The target was a YcfA family protein from the Microgenomates group, a family related to the HicA toxins of bacterial toxin-antitoxin systems; the chain shown may be one domain of it.

Target: MGKLSNIRTANAVKAFEEAGFVKISQVGSHIKMRRTTQESKVQTIIIPNHKTLKEGTLRNGILRPIFMTTKEFIDLLER

The binder was an antibody Fv, a heavy and a light variable domain. Its residues carry the prefix H: or L:, target residues carry none, and numbering runs sequentially along each chain shown. Every structure and every verdict on binding here was computed, and none was measured.

Starting design: VH: QVQLQQPGSELVRPGASVKLSCKASGYSFENRKIHWVKQRPGQGLEWIGNIVAMVLQTNYNEKFKRKATLTVDTSSNTAYMELSSLTSEDSAVYFCTVKKFDYWGQGTSVTVSS VL: DVVMTQTPLSLPVSLGDQASISCRSSQSPLDSDGKDDRHWYLQKPGQSPKLLIYKRSKKDSGVPDRFSGSGSGTDFTLKISRVEAEDLGVYFCSQRNTYPMTFGGGTKLEIK

A model of the two together, with the target as the first chain:
């Protein structure tokens, strides 16, 4: 599972922006991002505003609830 | 391997519309942006806009907002750009690109001819 | 809009010459994480643009060692240490982090 280890939060935010998420607020130590699908379903993710994201938080707290696979997320990261 | 397939050319009449296609292999448009770029003969490159199929929003260069309409058919993994009210100024090569500008289709040459 | 100003517009060379192409961005090219948003593309005659250099100085896969990118502030430069025939074409710089995404006007590298 090294593919999701040591992901910088700024890079993850850019990856989600590539997937159509927009920052809607930053409250304390969290960044809230949102997108609306073609079926009018609203997806909201909450990203801890640390320098790096813990792999478990990213996988289970963010990617899984929006049905994004590890491969899909890695493909969104900038080189 | 990311490949973007575009038809080579389109000949169209002034005032008509044309719908250009961009079919991807090795890259899914569902969760990711696809961009369109215009190049007039012997000239530079202009970003037209982008779309992510899963979301209801697109981003357009203001210059093209009333000219171009971007859509995606996720079942065929094909992006489309419709250009309306064609004039000679729309004669250009139109590229689709992905991963911002990392991978490019071969472009479609649109010729608007009276 | 971020304006990318490229110079020269035409660069005639002999094979084996060093070539230098410049681009200036009207705004800072760094994102909030300090990463560079300056890129170079080559478009050979009859072809689509191909990525050469991304993030100021990183070479894309398969780009020959004779290509290098550098820059500071709002300026950046593409250098070719010894021009070969396959290097001829039009070079574009770009920024792709601020909408509308923009390109430089192009530099045609051609034989004298």
């Amino acid at each position: 599972m090294g593919k999701l280890s040591n992901i910088r939060t700024a890079n993850a935010v850019k990856a989600f922006e590539e997937a159509g998420f927009v920052k809607i607020s930053q409250v304390g130590s969290h960044i809230k991002m949102r997108r609306t699908t073609q079926e009018s379903k609203v997806q909201t993710i909450i990203i801890p505003n640390h320098k790096t994201l813990k792999e478990g938080t990213l996988r289970n707290g963010i990617l899984r609830p929006i049905f994004m696979t590890t491969k899909e997320f890695i493909d969104l990261l900038e080189r | 391997q990311v490949q973007l397939q575009q038809p080579g050319s389109e000949l169209v009449r002034p005032g008509a519309s044309v719908k250009l296609s961009c079919k991807a292999s090795g890259y899914s448009f569902e969760n990711r942006k696809i961009h369109w770029v215009k190049q007039r003969p012997g000239q530079g490159l202009e970003w037209i806009g982008n779309i992510v199929a899963m979301v209801l929003q697109t981003n357009y260069n203001e210059k093209f907002k009333r000219k171009a309409t971007l859509t995606v058919d996720t079942s065929s993994n094909t992006a489309y750009m419709e250009l309306s009210s064609l004039t000679s100024e729309d004669s250009a090569v139109y590229f689709c690109t992905v991963k911002k500008f990392d991978y490019w289709g071969q472009g479609t040459s649109v010729t608007v001819s009276s | 809009d971020v304006v990318m100003t490229q110079t020269p517009l035409s660069l005639p060379v002999s094979l084996g010459d060093q070539a230098s192409i410049s681009c200036r961005s009207s705004q800072s090219p760094l994102d909030s994480d300090g990463k560079d948003d300056r890129h170079w593309y080559l478009q050979k005659p009859g072809q689509s643009p191909k990525l050469l250099i991304y993030k100021r100085s990183k070479k894309d896969s398969g780009v020959p060692d004779r290509f290098s990118g550098s820059g500071s502030g709002t300026d950046f430069t593409l250098k070719i240490s010894r021009v070969e025939a396959e290097d001829l074409g039009v070079y574009f710089c770009s920024q792709r982090n601020t909408y509308p995404m923009t390109f430089g006007g192009g530099t045609k590298l051609e034989i004298k």

The site was strongly charged. Two helices supplied N11, K14, E18 and A19, then K71, E72, D75 and L76. A strand offered R35, T36 and T37, and loops added G20, Q38, E39, F67, M68, E78 and R79. In the starting model, the heavy chain covered both helices and the strand, with H:M54 and H:V55 packed against R35. The light chain reached K14, N11 and R79. Each step below changed the working design, meaning the best one so far.

### Step 1: H:V55Q

This substitution, in CDR-H2, made the design much less likely to bind, by the model. H:V55 had packed against R35. The model could not place H:Q55 with confidence, so its new contacts can't be read. A likely reason is that a polar amide replaced a greasy side chain in a packed spot. H:V55 stayed.

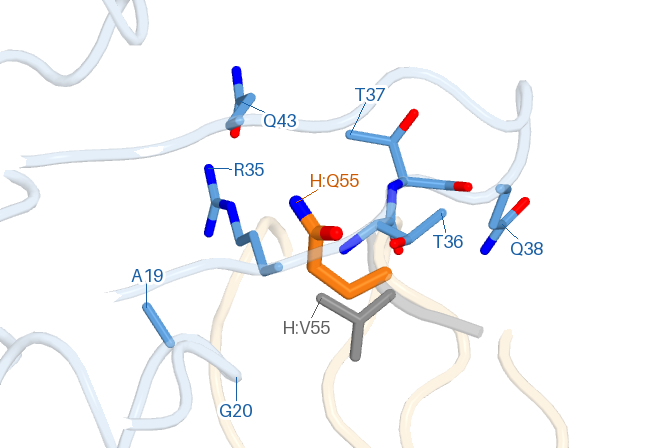
H:V55Q in close-up, with the old side chain in gray, the new one in orange, and target residues including G20, R35 and T37 in blue. Here and below, any dashes link polar atoms that lie close in one sampled model; the text counts only contacts that most of the models share.

### Step 2: H:V55R/D102W

The pair joined a second change at H:V55 to one in CDR-H3, and it was predicted to destabilize the complex severely. H:V55 had packed on R35, and H:D102 had formed a salt bridge with R79. Neither new side chain was placed reliably. Arginine would have brought positive charge toward R35, while tryptophan gave up the acid facing R79; either could have done the harm, and the pair can't say which. The working design was unchanged.

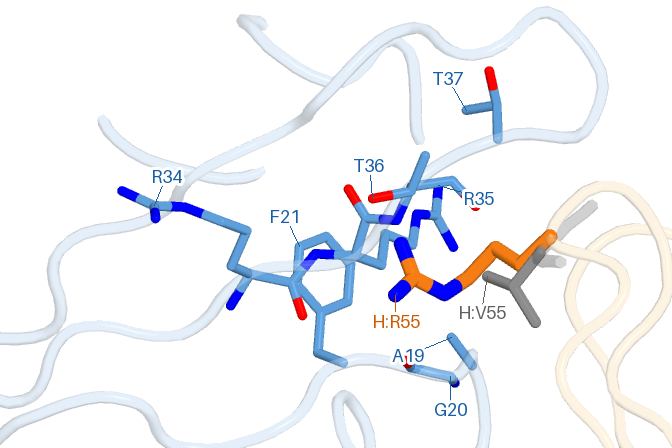
H:V55R in close-up, with target residues including G20, R35 and T37.

### Step 3: H:N31E/K100Y

Together these substitutions were expected to hurt binding badly. H:N31, in CDR-H1, had hydrogen-bonded to R35, and H:K100, in CDR-H3, had formed salt bridges with E18 and E78. The new pose was too uncertain to interpret. Loss of the lysine's positive charge beside two acids may have contributed, but the two changes were never separated. Both original residues were kept.

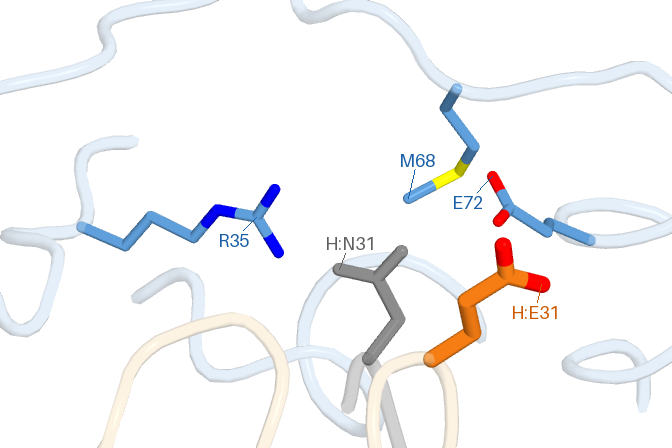
H:N31E in close-up, with target residues R35, M68 and E72.

### Step 4: H:L56G

With this CDR-H2 substitution, predicted affinity rose by a large margin. H:L56 had packed on Q38, and H:G56 hardly met it. The gains appeared elsewhere: H:N31 now packed on M68, and H:K99 formed a salt bridge with D75, though it also sat near the like-charged R79. H:R32 no longer packed on D75. Perhaps removing a bulky greasy side chain from beside a polar glutamine let the loops settle differently. H:G56 entered the working design.

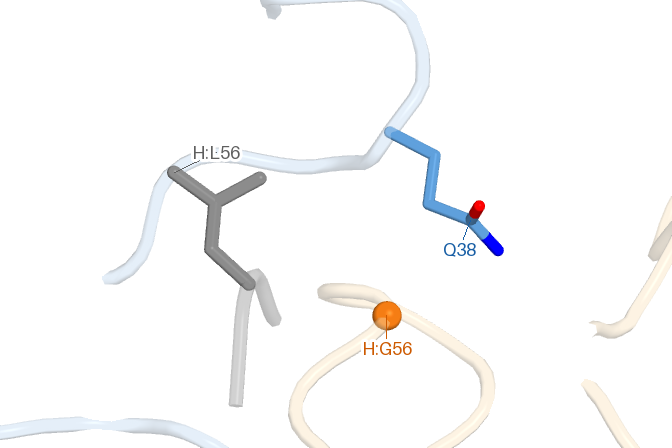
H:L56G in close-up, with target residue Q38.

### Step 5: L:D37E

This CDR-L1 substitution left predicted binding about where it was. L:D37 had no steady contact with the target, and L:E37 only came within fringe distance of E78. The charge was the same and the side chain slightly longer, so little change is unsurprising. L:D37 was retained.

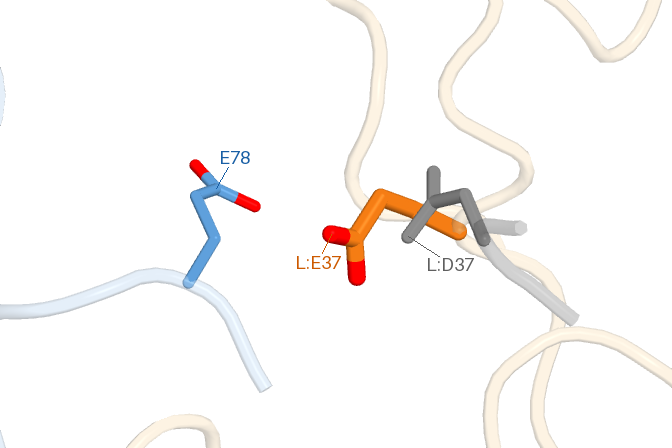
L:D37E in close-up, with target residue E78.

### Step 6: H:M54Q

The variant was a far poorer predicted binder. Yet H:Q54 kept the listed contacts of H:M54: packing on R35 and T37, and a backbone-to-backbone hydrogen bond with Q38. The contact list therefore does not explain the drop. One possibility is that a polar amide gained less than methionine from being packed there. H:M54 stayed.

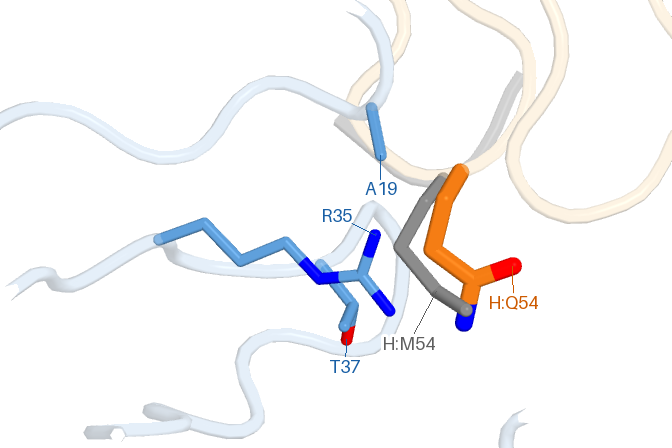
H:M54Q in close-up, with target residues A19, R35 and T37.

### Step 7: H:N31F

This single change at H:N31 was predicted to weaken binding greatly. In the working design, H:N31 hydrogen-bonded to R35 and E72 while packing on M68 and E72. H:F31 kept the packing but lost both hydrogen bonds, which its hydrocarbon ring could not replace. The salt bridge from H:K99 to D75 also disappeared, although H:R32 packed on D75 again. The lost polar contacts are the likeliest reason. Asparagine remained.

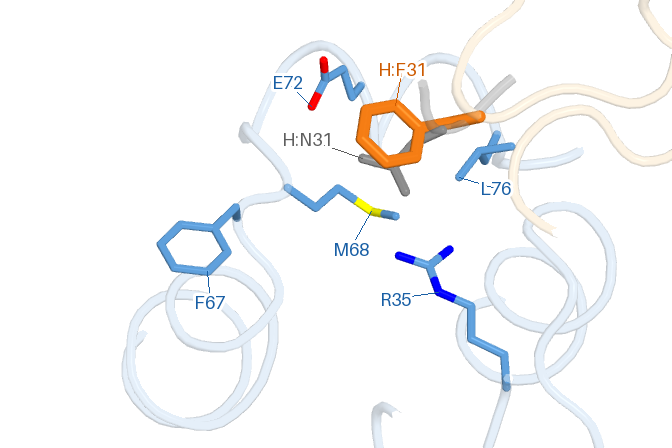
H:N31F in close-up, with target residues including R35, M68 and E72.

### Step 8: H:M54E

Glutamate at this position made the complex much less likely to form, by the model. As with glutamine, packing on R35 and T37 and the backbone bond with Q38 survived. This time the new side chain sat near E39, an acid like itself, and H:K99 lost its salt bridge with D75. Repulsion between the two acids may have added to the cost of putting a polar group there. H:M54 was kept again.

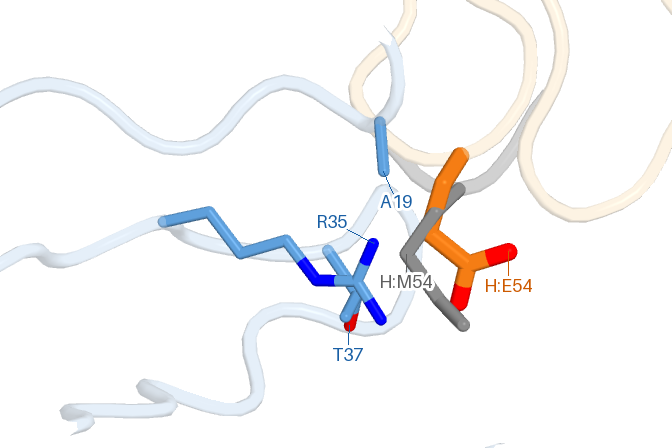
H:M54E in close-up, with target residues A19, R35 and T37.

### Step 9: H:E30R

This CDR-H1 substitution was expected to help, by a clear margin. H:E30 had made no steady contact. H:R30 formed a salt bridge with E72, and its side chain hydrogen-bonded to the backbone of F67. Swapping an acid for a base near an acidic stretch of the target plausibly accounts for the gain. H:R30 joined H:G56 in the working design.

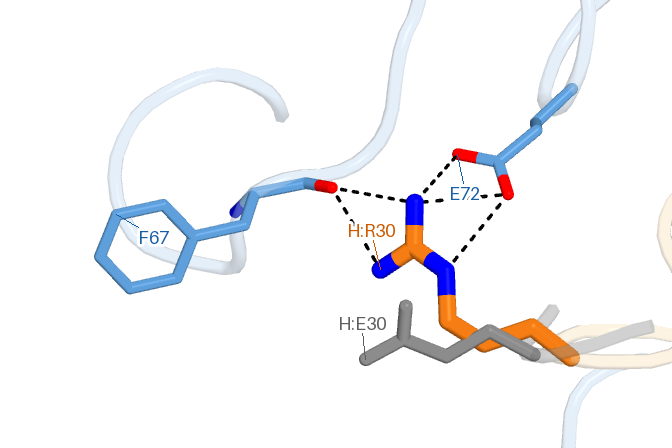
H:E30R in close-up, with target residues F67 and E72.

### Step 10: H:A53H

Predicted affinity hardly moved with this CDR-H2 substitution. The backbone of residue 53 hydrogen-bonded to Q38 before and after, and the histidine side chain found no contact of its own. Nearby, H:Y27 began packing on D75, while a backbone hydrogen bond from H:V72 to Q38 was lost. The unchanged backbone contact may be why the swap mattered little. H:A53 stayed.

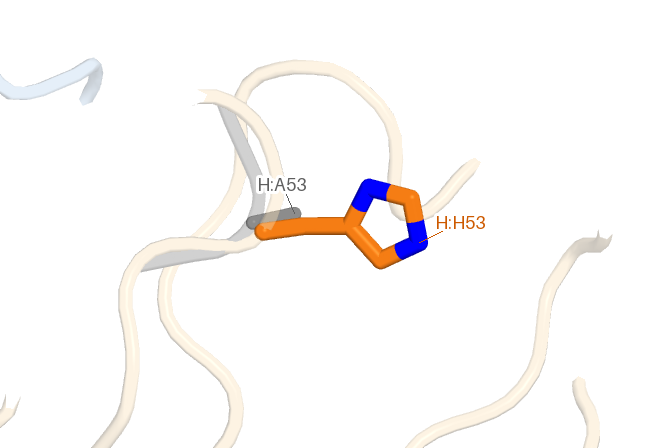
H:A53H in close-up, with no target residue close enough to be drawn.

### Step 11: H:R32G/G56R

This pair, one change in CDR-H1 and one in CDR-H2, was a clearly better predicted binder. H:R32 had formed a salt bridge with E18, hydrogen-bonded to the backbone of D75 and packed on L76; H:G32 gave up nearly all of that. H:R56 packed on Q38, where glycine had scarcely reached. The first loop also shifted its contacts: H:G26 made a backbone hydrogen bond to K71, H:Y27 packed on D75, H:S28 hydrogen-bonded to E72, and H:R30 moved from E72 to E39. These new contacts may have outweighed the lost arginine, but the gain can't be divided between the two changes. Both were carried forward.

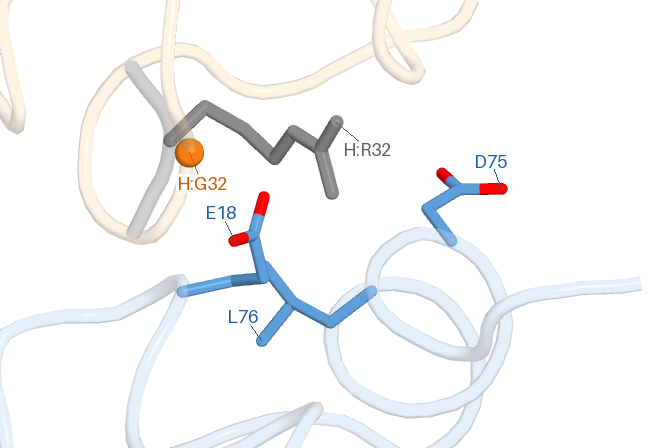
H:R32G in close-up, with target residues E18, D75 and L76.

### Step 12: H:N31F/V55T

The combination was predicted to destabilize the complex strongly. H:F31 packed on R35, M68 and E72 but lost the hydrogen bonds of H:N31 to R35 and E72. H:T55 still packed on R35 but no longer on G20. H:R30 returned to E72 and F67, while H:S28 let go of E72. Loss of asparagine's polar contacts fits the earlier result with phenylalanine alone; the threonine's share is unknown. Neither change was kept.

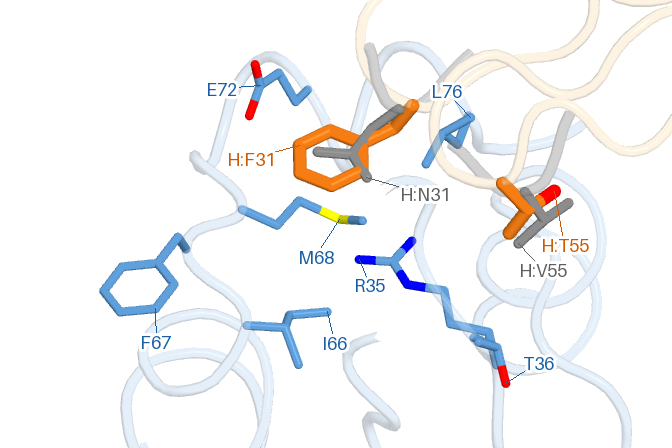
H:N31F and H:V55T in close-up, with target residues including R35, M68 and E72.

### Step 13: H:K33R

This CDR-H1 substitution made no real difference to predicted binding. Lysine and arginine both packed on E18 and formed a salt bridge with it, and arginine added a side-chain hydrogen bond to the backbone of E17. Keeping the positive charge beside E18 probably explains the tie. H:K33 was retained.

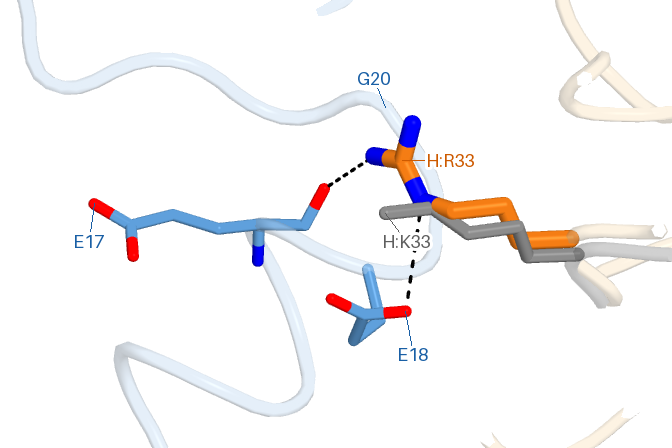
H:K33R in close-up, with target residues E17, E18 and G20.

### Step 14: H:K33H/D102Y

Together these changes made a much poorer predicted binder. H:H33 still packed on and hydrogen-bonded to E18, but the lysine's salt bridge was gone. H:Y102 packed on R79 without the salt bridge that H:D102 had made. H:K99 also lost D75, and L:K35 lost N11. Two weakened charge pairs are a reasonable explanation, though not a way to apportion blame. The working design stood.

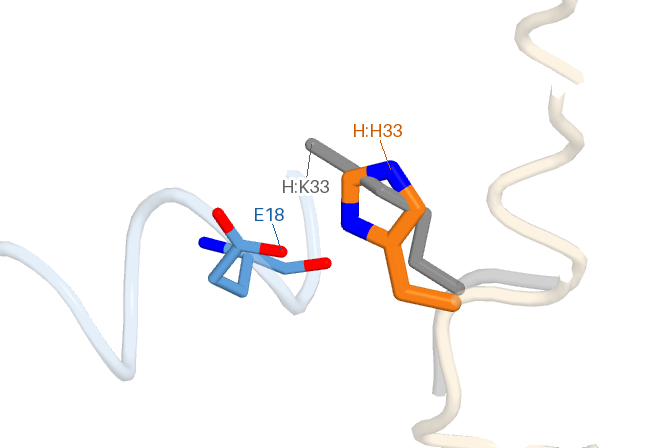
H:K33H in close-up, with target residue E18.

### Step 15: H:K33R/K99R

This pair of lysine-to-arginine changes scarcely altered the predicted affinity. H:R33 kept its salt bridge with E18. H:R99 lost the one with D75 but still packed there, and its side chain hydrogen-bonded to the backbone of D75 and L77, despite sitting near R79. Conserving positive charge at both positions likely kept the balance. Neither change was adopted.

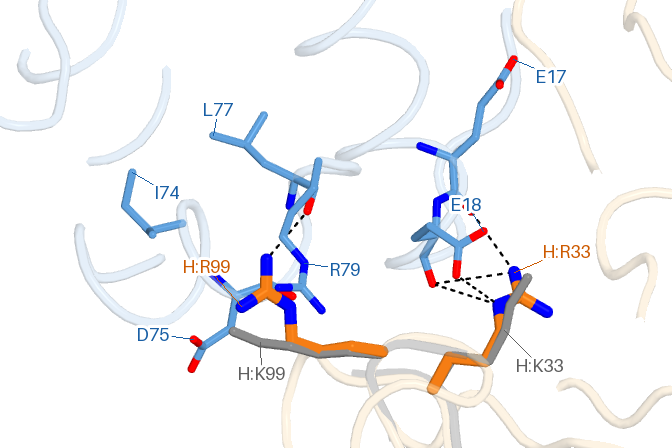
H:K33R and H:K99R in close-up, with target residues including E18, D75 and R79.

### The final design

The best design was the one reached at step 11. It differed from the start by H:E30R, H:R32G and H:L56R, with the light chain untouched, and was predicted to bind far better than the start.

Final design: VH: QVQLQQPGSELVRPGASVKLSCKASGYSFRNGKIHWVKQRPGQGLEWIGNIVAMVRQTNYNEKFKRKATLTVDTSSNTAYMELSSLTSEDSAVYFCTVKKFDYWGQGTSVTVSS VL: DVVMTQTPLSLPVSLGDQASISCRSSQSPLDSDGKDDRHWYLQKPGQSPKLLIYKRSKKDSGVPDRFSGSGSGTDFTLKISRVEAEDLGVYFCSQRNTYPMTFGGGTKLEIK

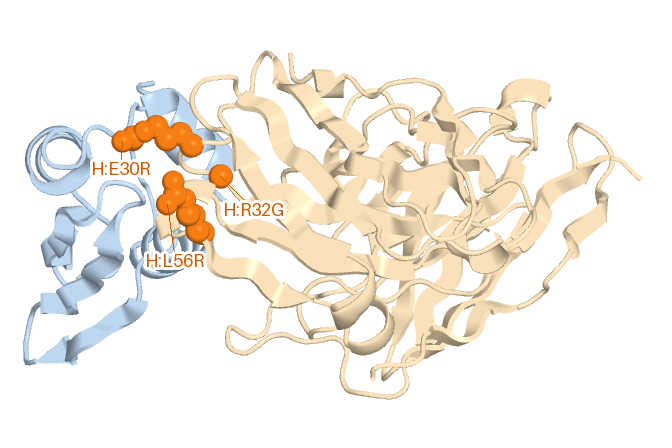
The whole final complex, with the target in pale blue, the binder in pale orange, and the side chains that differ from the start as orange spheres.

### What this target wants from a binder

The predictions favored a greasy center ringed by matched charges. At the center, H:M54 and H:V55 packed around R35. Polar replacements at H:M54 failed on their own, as did glutamine at H:V55; arginine and threonine there failed only in pairs. Beside them, H:N31 appeared to need a small side chain that can hydrogen-bond to R35 and E72: phenylalanine failed alone, and glutamate failed in a pair.

Around that center, the predictions favored bases facing the target's acids: H:R30 near E39 and E72, H:K33 at E18, and H:K99 at D75. Arginine could stand in for lysine at the last two. An acid at H:D102 suited R79, though its replacements were tested only alongside other changes. Opposite Q38, leucine was the side chain to avoid; glycine was much better, and arginine did well together with H:R32G.